The binder covers a patch on a Mov34/MPN/PAD-1 family protein from Sneathiella: a helix with exposed proline and isoleucine among charged side chains, plus neighboring loops that mix acidic and hydrophobic residues. All structures and binding effects here are predicted by computation, and none is an experimental finding.

Target: MIKLVLQDRDLAALADHAAACWPEEACALLVGQEGPGGERRVLRVEVSRNIAEDRTRFFEIDPGLRIRLERELRGQEHCIIGVWHSHPGGPAAPSDADARMVIERQFIWLISAVQDGKVVETNAFSPSPTYGFDPTTLTIITGD

Starting 63-residue minibinder: MTILEKLKDEARFLIEVYKKISRGRNRYIKLENLINAIVEYLHEEFPGFSKEEIRKIFLELKK

The binder residues discussed are numbered 41 or lower, and the target's 49 or higher. Initially, the binder's first helix faces target R66, E70, R71 and R74, its connecting loop meets M101 and I103, and its second helix runs past E60, P63 and I67. Each candidate is built on, and compared with, the best design so far, which I call the template.

E10→P/N26→S/R27→K is disfavored by the calculation. Proline removes the first helix's salt bridge to target R71 and may also strain that helix. In the loop, S26 gives up asparagine's contact with I103, while K27 still rests against M101.

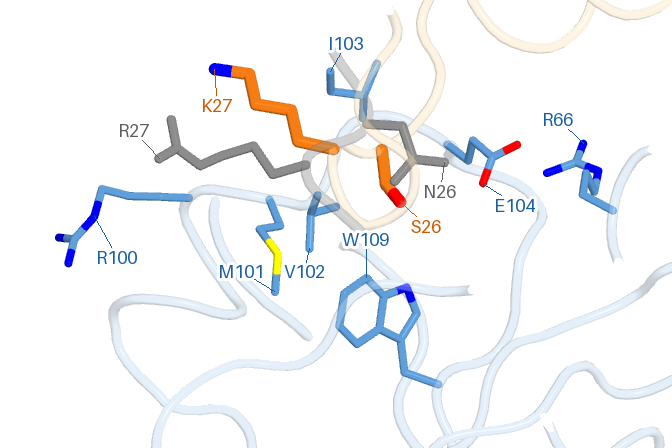
R27→K and N26→S near target M101, I103 and E104, with old side chains gray, new ones orange and target residues blue. Here and below, any dashes link polar atoms that lie close in one sampled model; the text goes by what most predictions agree on, which may be fewer bonds.

The calculation strongly disfavors F13→L/K30→R. Binder F13 lies across target E70, R71 and R74, whereas leucine reaches only R74. On the second helix, R30 gains a salt bridge to E60, so the lost aromatic surface is the likelier cause.

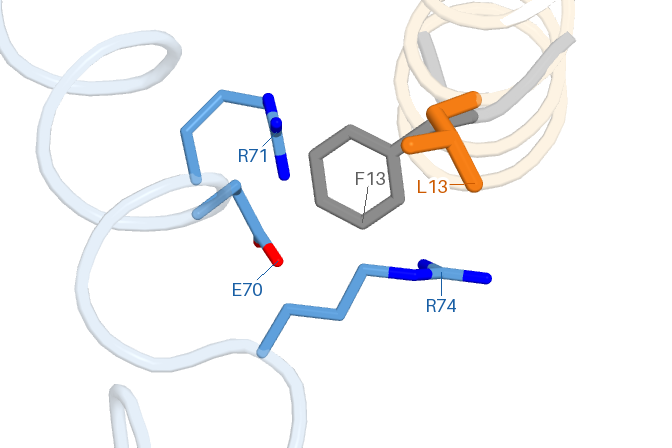
F13→L beside target E70, R71 and R74.

V17→I/K30→E/A37→R is also strongly disfavored. I17 keeps valine's contact with target E70, but E30 puts negative charge beside E60, and R37 meets G64 where alanine met P63. The binder shifts, and its Y28 loses a backbone hydrogen bond to target I61. Repulsion and added bulk could both contribute.

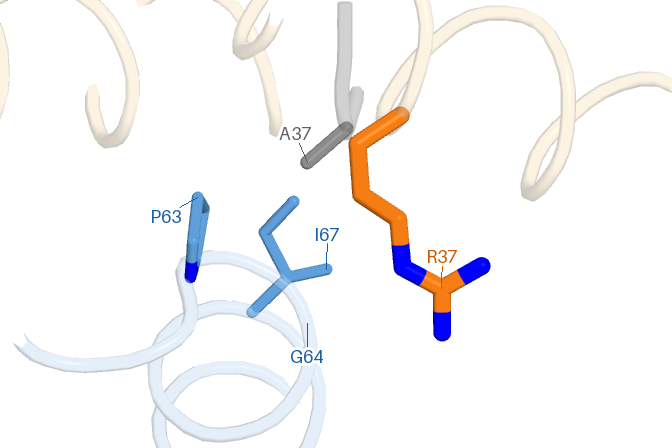
A37→R with target P63, G64 and I67.

With R25→E/L34→F, the candidate is disfavored. The loop loses a glancing contact with target M101 and I103. F34, on the second helix, extends from I67 to P63 and R66, but binder Y28 stops hydrogen bonding to R66, perhaps because the ring crowds it.

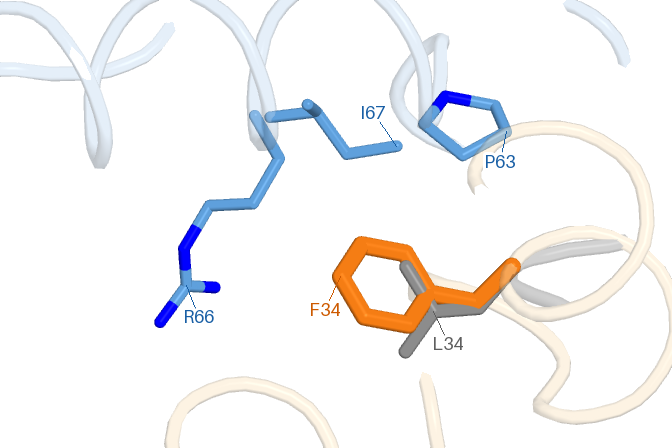
L34→F against target P63, R66 and I67.

R27→H/K30→H/A37→R comes out disfavored. The histidines retain contact with target M101 and E60, respectively. R37 forms a salt bridge with D62 but also approaches the target's R49, so a long cation may be a poor trade for compact alanine.

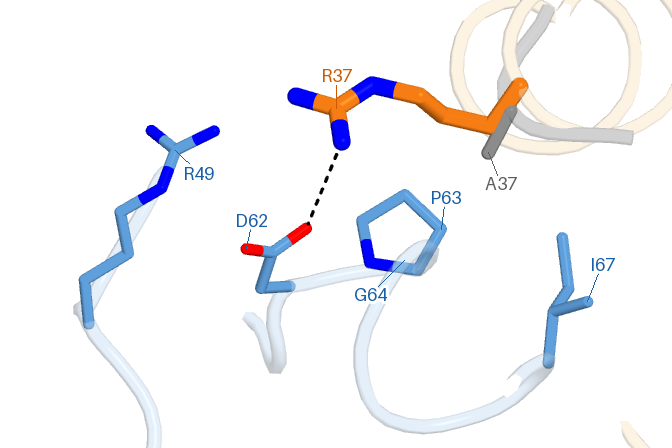
A37→R among target R49, D62 and P63.

For F13→S/V17→F/R27→Y, the result is strongly disfavored. Serine hydrogen bonds to target R71 and R74 in place of the ring's broad packing. F17 adds R66, and Y27 reaches beyond M101 to F59 and W109, but new rings elsewhere apparently cannot make up for the one at 13.

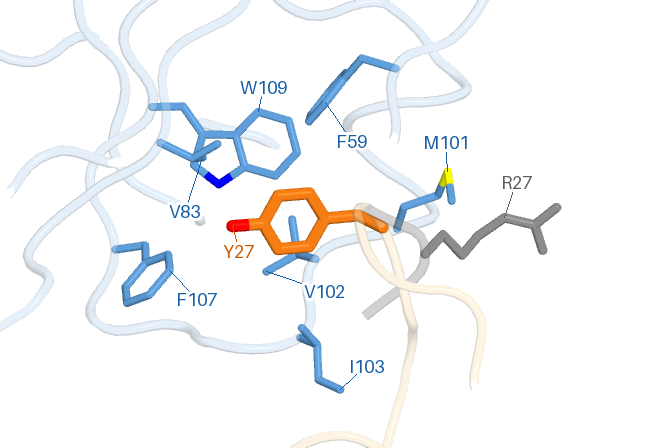
R27→Y near target F59, M101 and W109.

The calculation heavily disfavors F13→L/R27→K/A37→Y. It cannot place this binder reliably, so there are no new contacts to interpret. The candidate does repeat two earlier suspects: losing F13 and enlarging the residue facing target P63.

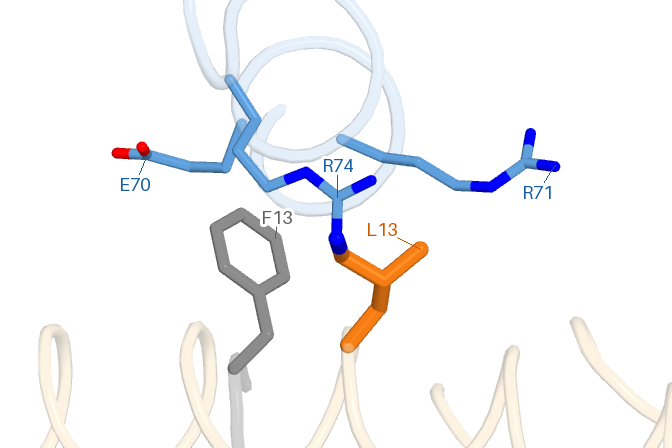
F13→L and target E70, R71 and R74.

G24→L/I38→L/Y41→Q is disfavored. L24, at the end of the first helix, gains contact with target I103, but on the second helix L38 only grazes I67. Q41 keeps I67 and hydrogen bonds to the G64 backbone while giving up tyrosine's interactions with R71. Thinner coverage of the target helix may outweigh the gains.

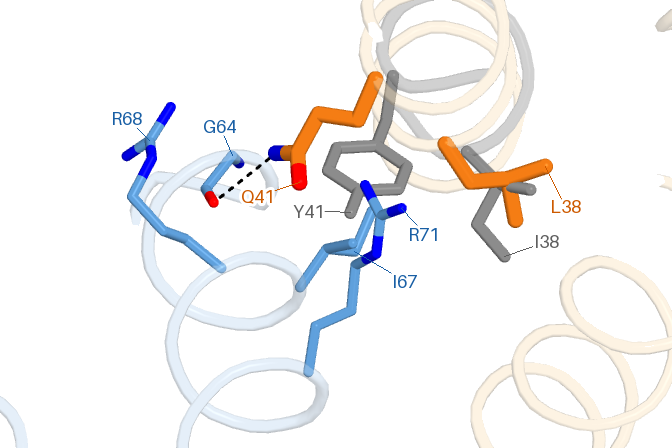
Y41→Q and I38→L beside target G64, I67 and R71.

G24→A/N26→A/N33→R proves strongly disfavored. A24 meets target E104, and A26 loses I103. R33 replaces a hydrogen bond to E60 with salt bridges to E53 and E60, plus a hydrogen bond to the I51 backbone. The cost may lie nearby, where binder Y28 and K30 lose their hydrogen bonds to R66 and E60.

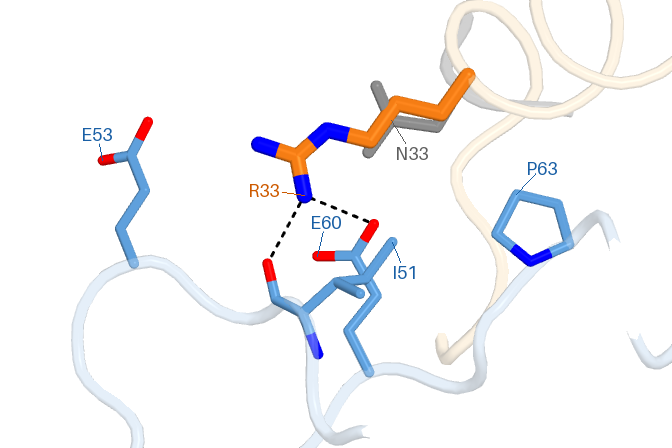
N33→R with target I51, E53 and E60.

The calculation is about neutral on K20→R/R27→P/Y41→F, so the template stays. R20, like lysine, pairs with target E70 close to R66, and P27 touches I103 instead of M101. F41 lacks the hydrogen bond to R71 but covers I67, R68 and R71, suggesting that the ring matters more than the hydroxyl.

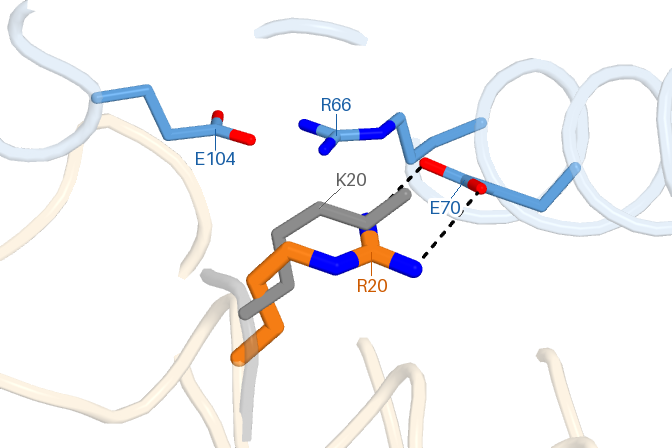
K20→R near target R66, E70 and E104.

L14→F/I21→L/L34→I is favored by the calculation and becomes the template. Where leucine only brushed target I67, F14 sits against both I67 and R71, and binder E10 gains a salt bridge to R74. L21 draws back from R66, and I34 keeps I67. Fuller packing at 14 is a plausible reason, though it is not tested alone.

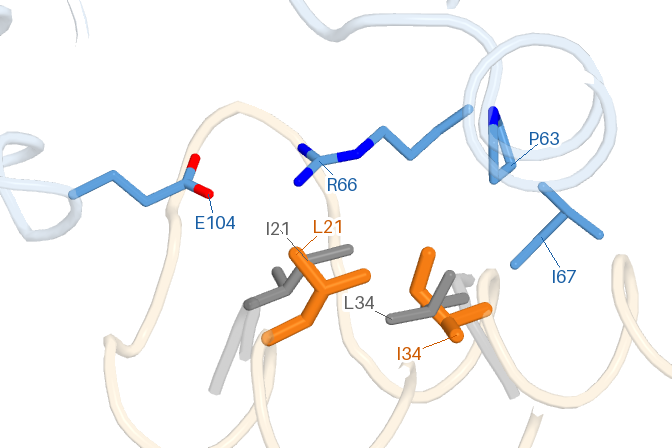
L34→I and I21→L beside target R66, I67 and E104.

On this template, F13→D/F14→V/V17→N is strongly disfavored. No dependable binding arrangement emerges. The substitutions strip away much of the hydrophobic face that covered target I67, E70, R71 and R74, which probably leaves the first helix little to dock with.

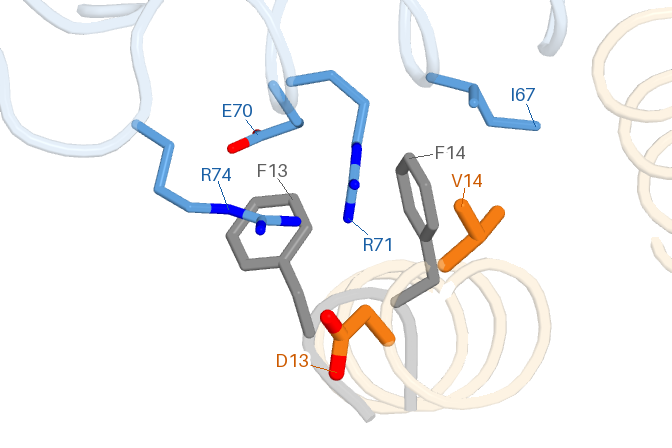
F13→D and F14→V with target I67, E70, R71 and R74.

The calculation favors Y28→P/K30→F/N33→R, and all three carry forward. Y28 had touched target F59, I61, F107 and W109, whereas proline makes no lasting contact, and the binder repositions. F30 lies against E60 as lysine did, while R33 forms a salt bridge with E60 and touches I51. Proline may suit the start of the second helix, but the contacts alone do not explain the gain. N33→R also appeared in a strongly disfavored candidate, so its context seems to matter.

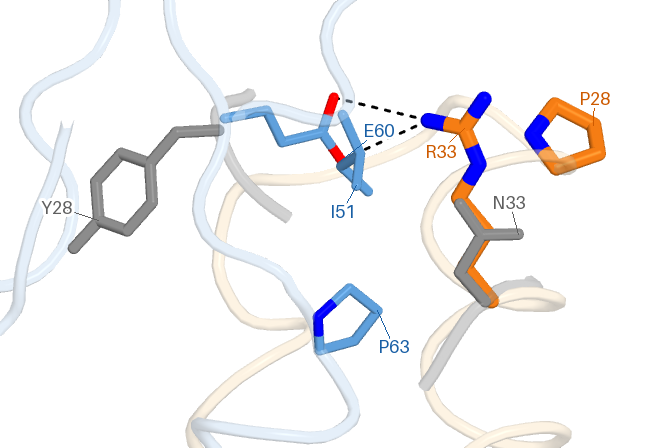
Y28→P and N33→R near target I51, E60 and P63, with the old binder overlaid on the new pose.

F13→W/R25→V/F30→H makes little difference and is not kept. Tryptophan covers target E70, R71 and R74 just as phenylalanine does, consistent with a preference for an aromatic face there. V25 preserves the I103 contact, and H30 only skims E60.

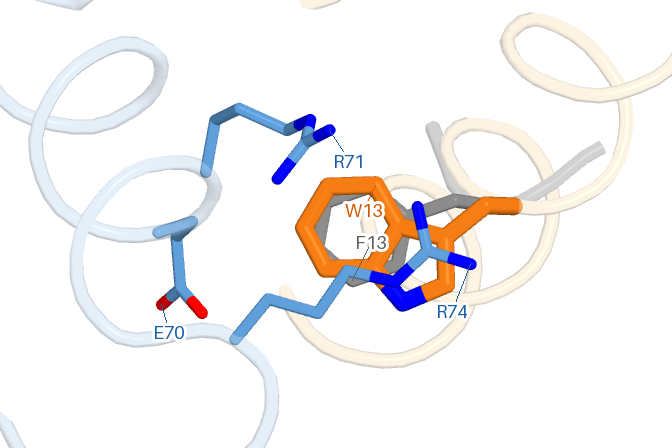
F13→W against target E70, R71 and R74.

E10→D/I38→E is heavily disfavored by the calculation. Aspartate retains the salt bridges to target R71 and R74, which points suspicion at position 38. Glutamate there still meets I67, but burying a carboxylate against a hydrophobic side chain is usually costly. Binder A37 also loses its I67 contact.

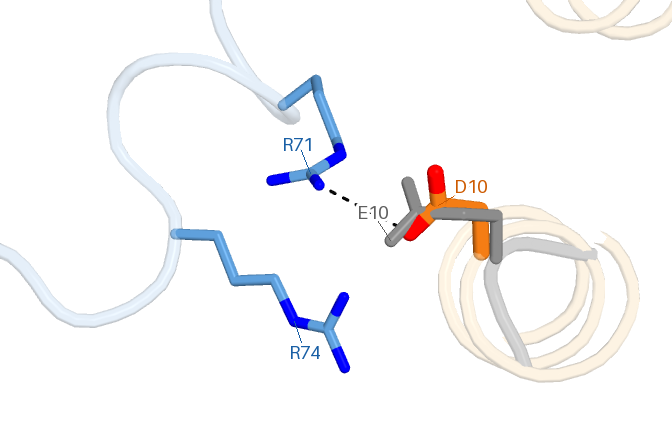
E10→D beside target R71 and R74.

G24→A/N26→A is favored, giving a new template. Neither position had a consistent target contact, and both alanines now nestle against I103. Binder F30 joins them as R25 lets go. The same pair was strongly disfavored alongside N33→R on the starting design, so the intervening changes and shifted pose may be what make it useful.

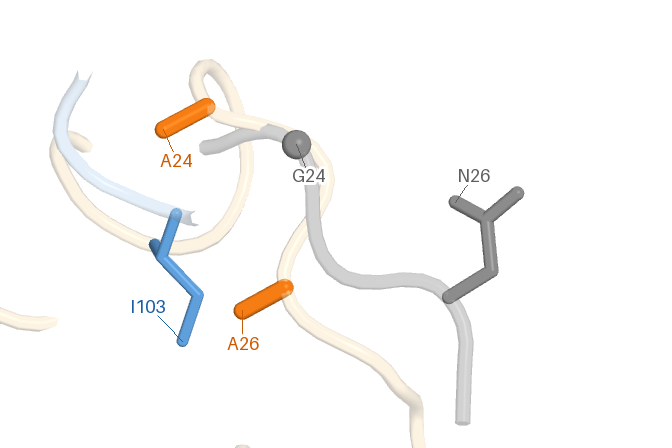
G24→A and N26→A around target I103, with the old binder overlaid on the new pose.

The calculation strongly disfavors F13→Q/L21→A/I34→Y. Glutamine keeps only target R74 from the ring's footprint, and position 21 remains peripheral. Y34 spreads from I67 to P63 and R66, but binder A26 and F30 come off I103, and A37 off I67. Both the missing ring and crowding at 34 could be responsible.

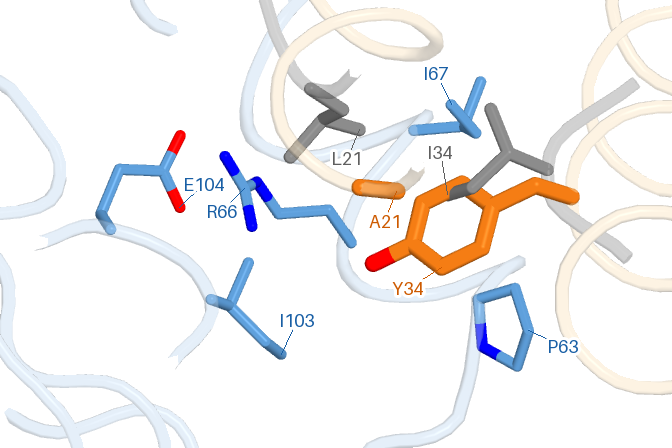
I34→Y and L21→A among target P63, R66, I67 and I103.

The best design carries L14→F/I21→L/G24→A/N26→A/Y28→P/K30→F/N33→R/L34→I. It is strongly favored over the start, and its interface is predicted with confidence.

Final sequence: MTILEKLKDEARFFIEVYKKLSRARARPIFLERIINAIVEYLHEEFPGFSKEEIRKIFLELKK

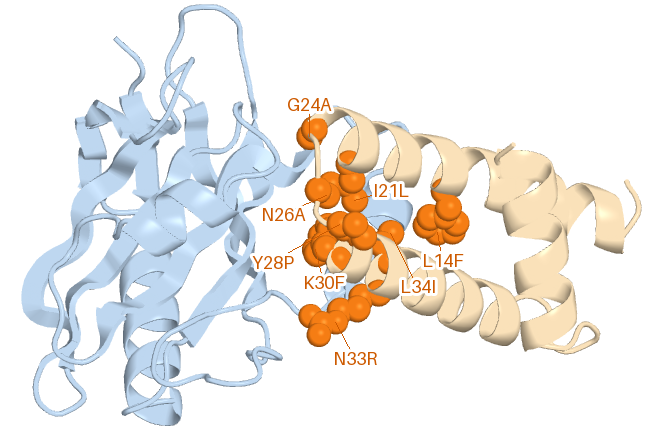
The whole final complex, with the target pale blue, the binder pale orange and side chains that differ from the start as orange spheres.

For this target, the predictions favor broad hydrophobic coverage of I67 and the long side chains of E70, R71 and R74. On the binder, that means aromatics at 13 (F or W), 14 (F) and 41 (Y or F), supported by aliphatic V17, I34 and I38 and a small A37. Around that core they favor complementary charges: an acid at 10 for target R71 and R74, a base at 20 for E70, and arginine at 33 for E60. In the final pose, with P28 starting the second helix, A24, A26 and F30 form another hydrophobic patch around target I103.

Because substitutions came in groups, these preferences are inferences. The changes to avoid, going by the predictions, are a nonaromatic residue at 13, proline at 10, an acid at 30 or 38, and bulky side chains at 34 or 37, even when they add contacts.